# Residue replacements in a minibinder against a Nitrosomonas GIY-YIG nuclease family protein

The target was a GIY-YIG nuclease family protein from Nitrosomonas.

Target sequence: MEKPDNPWIYDGCTDLLKVAVEPVPSVKGGYIVVFVLEDQSIWLGATRDPIVYSANWARKVGSFGLNKITRVLVSRPLRRFESARLLMKEALRTYKDQHSNAYYLDVETLTEKVRPIFLAALPSA

Starting binder sequence: GRARRRRLKRNLQREMRRFLRAARRNGADYSEEFLERIPSYFSEAEIDSMSDDDLEFFTHLIRKAIRRLLA

All structures and changes in binding described here were predicted by computation, and none was measured experimentally.

Round 1. Y30->F/E46->Y was applied to the starting binder. Loop residue Y30 had rested against target F64 and hydrogen-bonded to its backbone, while E46, in helix 3, had formed a salt bridge with target K60. The pair was predicted to be strongly deleterious. The variant could not be placed reliably on the target. Removing the hydroxyl and the negative charge eliminated both polar interactions, and either loss may have contributed.

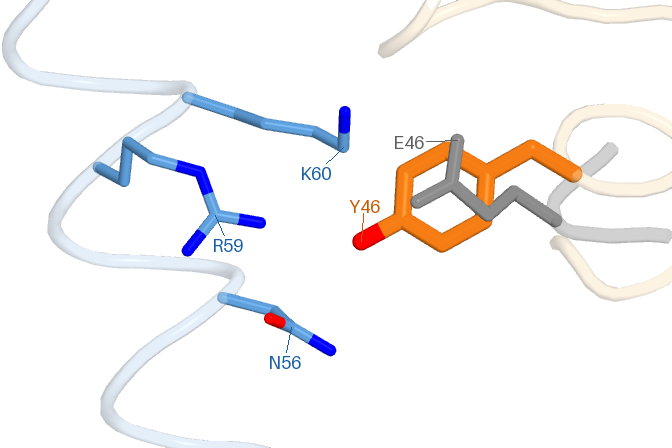
E46->Y near target N56, R59 and K60, with the variant overlaid on the earlier pose, the old side chain in gray, the new one in orange and target residues in blue. Only one of the repeated predictions is pictured each time, with dashes for its possible hydrogen bonds; a bond that most other predictions lack is treated as absent in the text.

Round 2. F42->L/D53->E changed a loop residue that touched target K60 and a helix 4 residue that touched target W43 and paired with target K89. The variant was predicted to bind worse. L42 kept no consistent contact, although E53 formed salt bridges with target R85 and K89. Retaining the charge was thus not enough, but this round could not separate the longer acid from the lost ring.

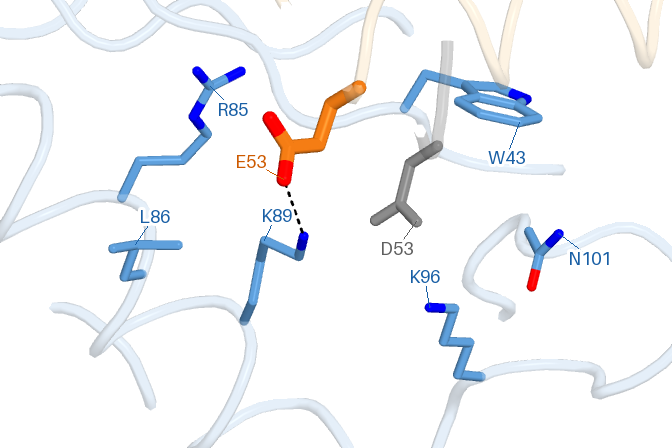
D53->E with target W43, R85, K89 and N101.

Round 3. H60->D replaced a helix 4 histidine that lay against S100 in a target loop. The predicted effect was positive, and the variant became the parent sequence. D60 only grazed target S100, so the contacts did not explain the gain.

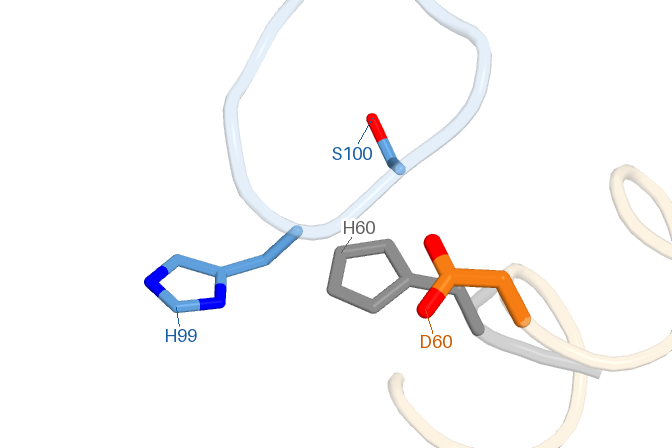
H60->D beside target H99 and S100.

Round 4. In F34->W/E56->Q, the original helix 2 phenylalanine had contacted target S63 and F64, and the helix 4 glutamate had hydrogen-bonded to target N101. The combination was computed to be highly unfavorable. W34 reached the same target residues, whereas Q56 made only marginal contact with target N101. The lost hydrogen bond or a poorer fit of the larger ring could have been responsible.

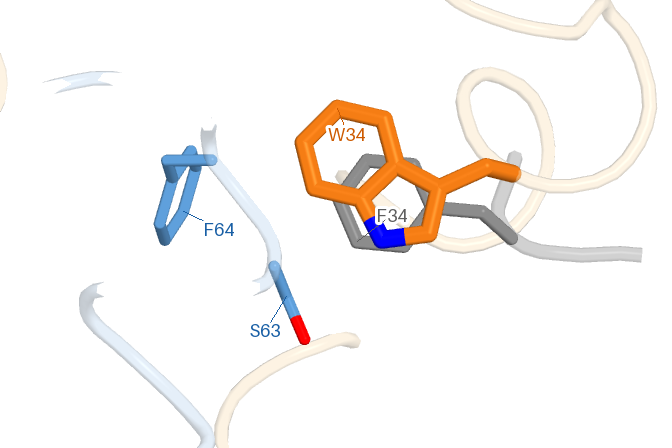
F34->W beside target S63 and F64.

Round 5. L61->Q altered a helix 4 leucine seated against target V61 and F64. It was predicted to weaken binding substantially. Q61 lost those contacts and only brushed target L66 and N67. As the sole replacement, it suggested that this nonpolar patch needed a hydrophobic partner and could not compensate an amide for leaving water.

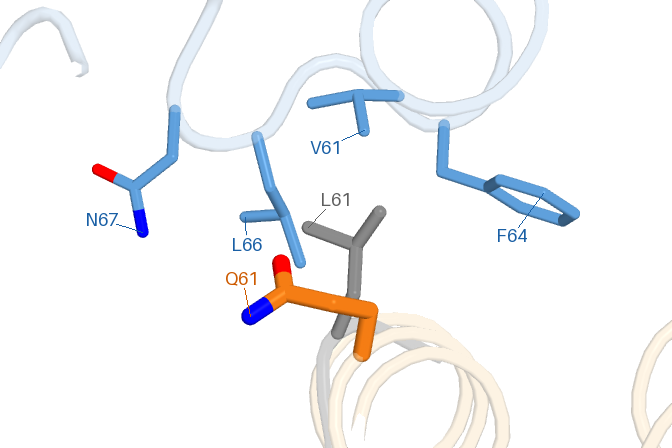
L61->Q with target V61, F64, L66 and N67.

Round 6. F19->I/F42->D removed rings that had touched target F64 from helix 1 and target K60 from a loop, respectively. The variant was predicted to bind much worse. I19 still reached target F64, but D42 formed no lasting contact, despite having the opposite charge to target K60. Binder F57 and F58 also lost contact with target V61. Disturbed hydrophobic packing was a possible cause, though neither replacement was isolated.

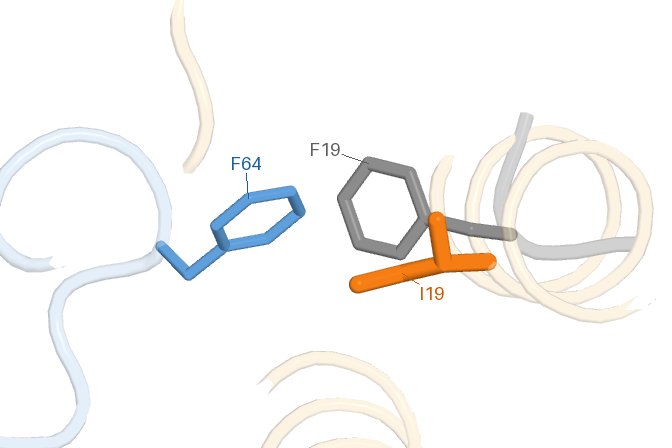
F19->I beside target F64.

Round 7. Y41->W/D54->M was tested next. Y41, in helix 2, had contacted target K60 and F64 and hydrogen-bonded to target K60 and S63. D54, in helix 4, had hydrogen-bonded to target Y53 and touched target W57. The predicted effect was strongly negative. W41 lay against target K60 and S63, and M54 against target Y53 and W57, but neither kept the hydrogen bonds. Bulkier, less polar side chains apparently did not compensate for them.

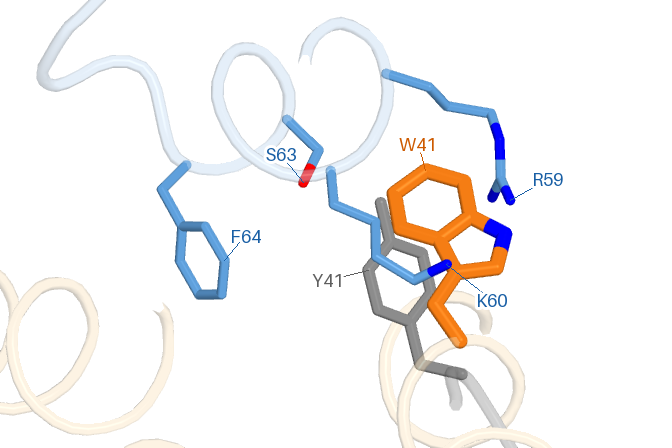
Y41->W with target R59, K60, S63 and F64.

Round 8. S51->N/F57->N changed a loop serine at the fringe of target R85 and a helix 4 phenylalanine that contacted target L37, W43 and V61. The pair was predicted to be beneficial and was carried forward. N51 made fuller contact with target R85. N57 stayed against target W43 and hydrogen-bonded to target N101 and the backbone of L44, a target strand residue. A small amide plausibly satisfied polar groups that a phenyl ring could not, although N51 may have shared in the gain.

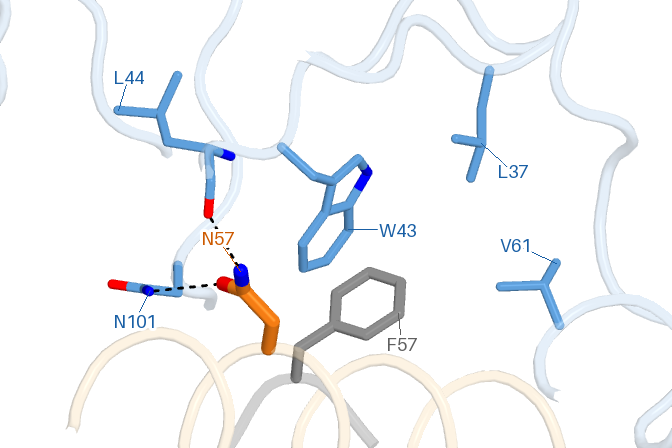
F57->N with target L37, W43, L44, V61 and N101.

Round 9. Y41->V shortened the helix 2 residue that now touched target K60 and F64 and hydrogen-bonded to target S63. The replacement was predicted to be neutral, and the parent sequence was retained. V41 contacted target K60 and S63, while binder F42 reached target F64 and binder E46 paired with target R59. The tyrosine ring and hydroxyl therefore appeared dispensable, perhaps because neighbors compensated.

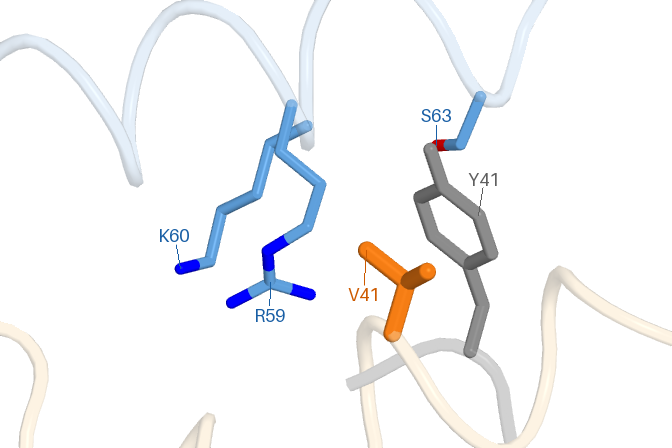
Y41->V near target R59, K60 and S63, with the old binder overlaid on the new pose.

Round 10. Y30->L/D53->R replaced the loop tyrosine bonded to the backbone of target F64 and the aspartate that now formed salt bridges with target R85 and K89 and a hydrogen bond with target N101. The result was computed to be unfavorable. L30 had no persistent target contact, and R53 placed a positive charge next to target R85. Both electrostatic repulsion and the loss of the tyrosine contacts were plausible causes.

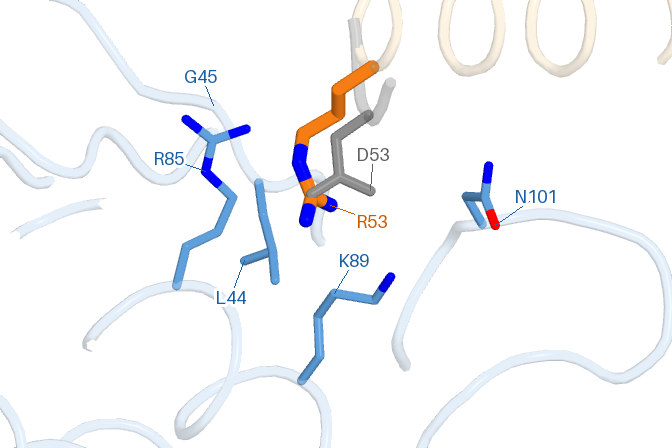
D53->R with target L44, G45, R85, K89 and N101.

Round 11. F42->R/L61->D changed the loop residue touching target K60 and the helix 4 leucine, which in this parent sequence contacted target W43, W57 and L66. The pair was predicted to weaken binding greatly. The binder adopted a different pose, in which neither new residue engaged the target consistently. A carboxylate was probably ill suited to the hydrophobic site, in line with round 5, though R42 may have added to the loss.

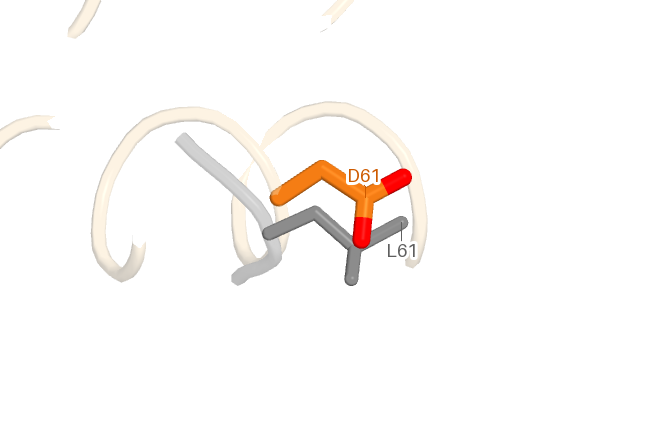
L61->D, with the old binder overlaid on the new pose and no target residue close enough to be drawn.

Round 12. D53->L/N57->H altered adjacent turns of helix 4. D53 had engaged target R85, K89 and N101, and N57 had touched target W43 and hydrogen-bonded to target L44 and N101. The variant was predicted to bind far worse. L53 lay against target L44, G45, R85 and K89 but could form no salt bridges. H57 kept the bond to the target L44 backbone and lost the one to target N101. Nonpolar contact seemed a poor substitute for these polar interactions.

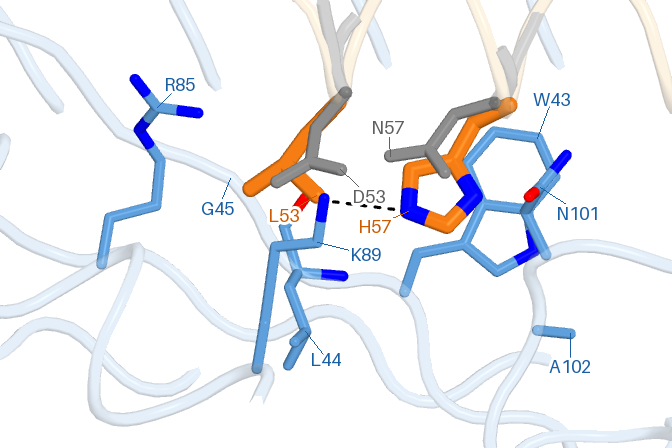
D53->L/N57->H with target W43, L44, R85, K89 and N101.

Round 13. D53->H/D54->G removed neighboring helix 4 aspartates, the first paired with target R85 and K89 and the second hydrogen-bonded to target Y53. The predicted effect was large and negative. H53 touched target G45, A46 and R85 without salt bridges, and G54 scarcely reached target Y53. The loss of the acidic groups offered one explanation, and glycine may also have destabilized the helix.

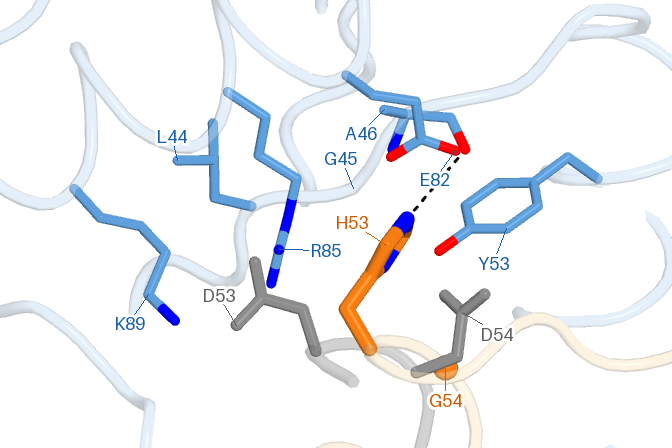
D53->H/D54->G with target G45, A46, Y53, R85 and K89.

Round 14. Y30->H/F34->G replaced the loop tyrosine and helix 2 phenylalanine that both contacted target F64, with F34 also touching target S63. The combination was predicted to be deleterious. Neither H30 nor G34 maintained a target contact, and binder I38 also lost touch with target F64. The hydrophobic enclosure of that target ring had probably been opened up.

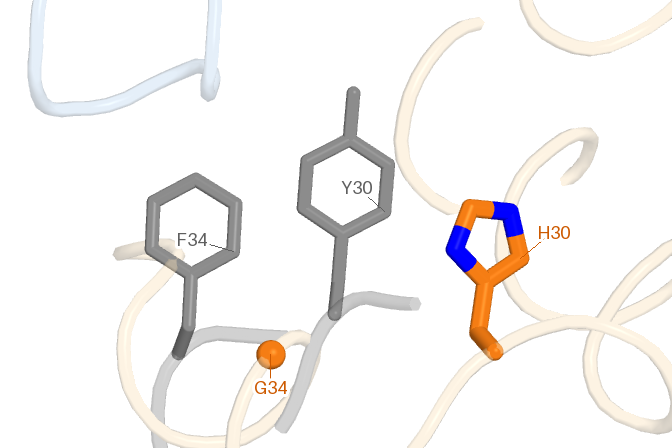
Y30->H/F34->G, with the old binder overlaid on the new pose and no target residue close enough to be drawn.

Round 15. K64->E reversed the charge of a helix 4 lysine that formed a salt bridge with D39 in a target loop. Predicted binding was essentially unchanged, and the replacement was not adopted. E64 lay against target L66 instead. The salt bridge apparently contributed little, as is common for ion pairs exposed to solvent.

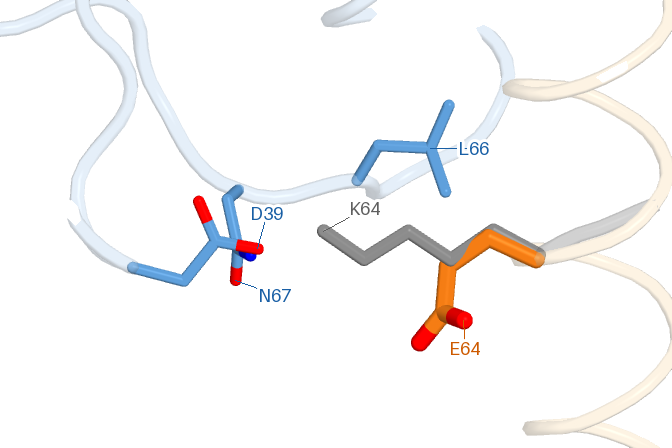
K64->E with target D39, L66 and N67.

Round 16. D54->W/K64->N changed the helix 4 residues that interacted with target Y53 and D39, respectively. The pair was computed to be very unfavorable. No dependable binding arrangement was obtained. Because position 64 had tolerated a charge reversal, the more likely cause was W54, which put a large ring in place of a small hydrogen-bonding acid, although it was not tested alone.

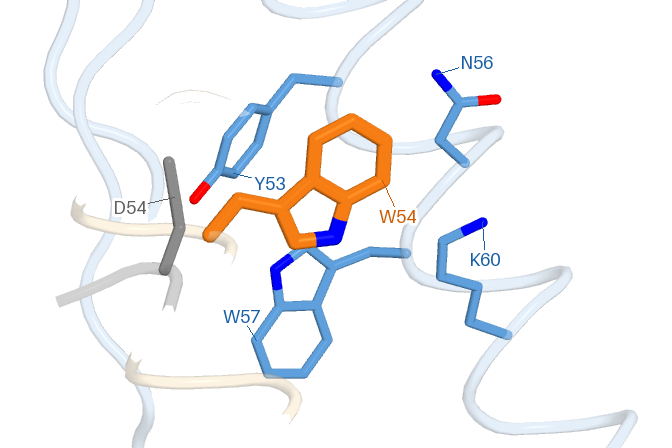
D54->W with target Y53, N56, W57 and K60.

Round 17. K64->M substituted an uncharged side chain for the lysine paired with target D39. It was predicted to be neutral, leaving the parent sequence in place. M64 touched target W43, while binder D53 and E56 lost their interactions with target N101. Together with round 15, this suggested that position 64 did not require a particular charge.

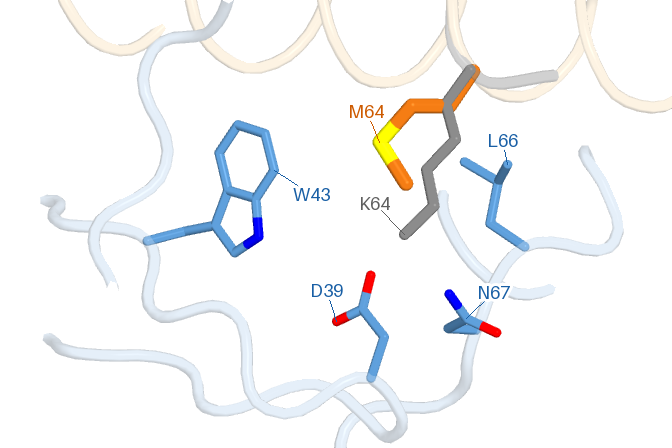
K64->M with target D39, W43, L66 and N67.

Round 18. F58->A/R68->K altered helix 4, where F58 had contacted target W57 and K60, and R68 had touched target L66 and hydrogen-bonded to the backbone of target G65. The pair was predicted to strengthen binding and became the new parent sequence. A58 made only slight contact with target W57, and K68 stayed against target L66 without the hydrogen bond. Elsewhere, binder D54 regained contact with target W57, binder L61 with target V61, and the binder Y41 backbone with target K60. Removing the ring may have let the helices settle more closely, but neither replacement could be credited alone.

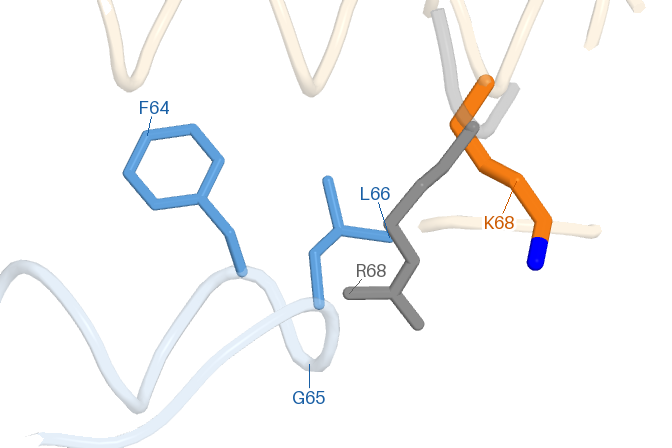
R68->K with target F64, G65 and L66.

Round 19. F42->L, this time on its own, replaced the loop phenylalanine resting against target K60. The predicted effect was negligible, and the parent sequence was kept. L42 had no stable target contact, and binder N57 lost its bond to the target L44 backbone. The ring appeared nonessential, which pointed toward D53->E as the cause of the decline in round 2, although the backgrounds differed.

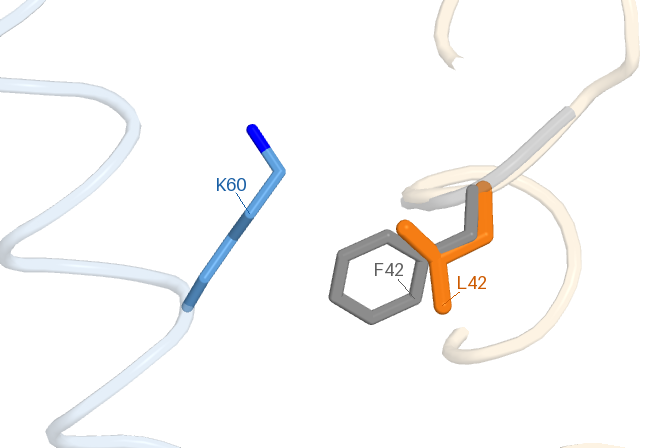
F42->L beside target K60.

The best design overall came from round 18 and carried S51->N/F57->N/F58->A/H60->D/R68->K. It was predicted to bind far better than the starting binder, and its interface was modelled with confidence.

Final binder sequence: GRARRRRLKRNLQREMRRFLRAARRNGADYSEEFLERIPSYFSEAEIDSMNDDDLENATDLIRKAIRKLLA

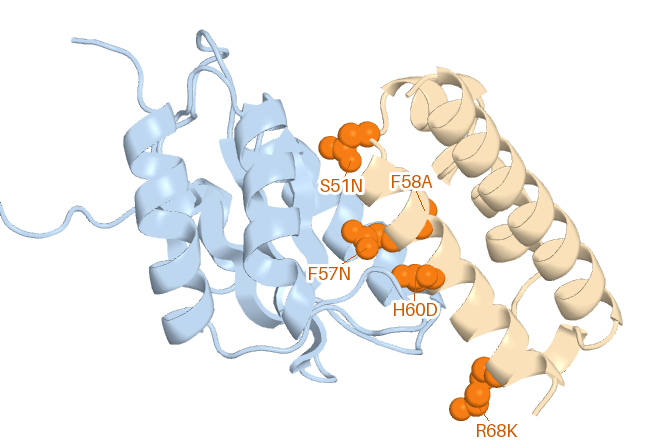
The final complex, with the target in pale blue, the binder in pale orange and side chains that differ from the start as orange spheres.

The predictions favored a hydrophobic enclosure around target F64, formed by binder F19, Y30, F34, I38, L61, I62 and A65. The clearest requirement was a nonpolar side chain at binder position 61, facing target V61 and F64, where glutamine alone was predicted to be strongly deleterious. Keeping binder Y30, with its bond to the target backbone, and F34 was also favored, although both were changed only in pairs.

Further along the interface, the predictions favored compact polar side chains on helix 4. Binder D53 paired with target R85 and K89, and binder D54 hydrogen-bonded to target Y53. Every variant that replaced either aspartate was predicted to bind worse, though each carried another replacement. Binder N57 bridged the target L44 backbone and N101, while binder D60, beneficial by itself in the predictions, lay against target S100 and ultimately bonded to the target N101 backbone. The best design also had a small residue at binder position 58, whereas positions 41, 42 and 64 tolerated some variation. The changes to avoid, on these predictions, were polar or charged groups at binder position 61, loss of the rings around target F64, a positive charge facing target R85, and bulky or uncharged residues in place of binder D53 and D54.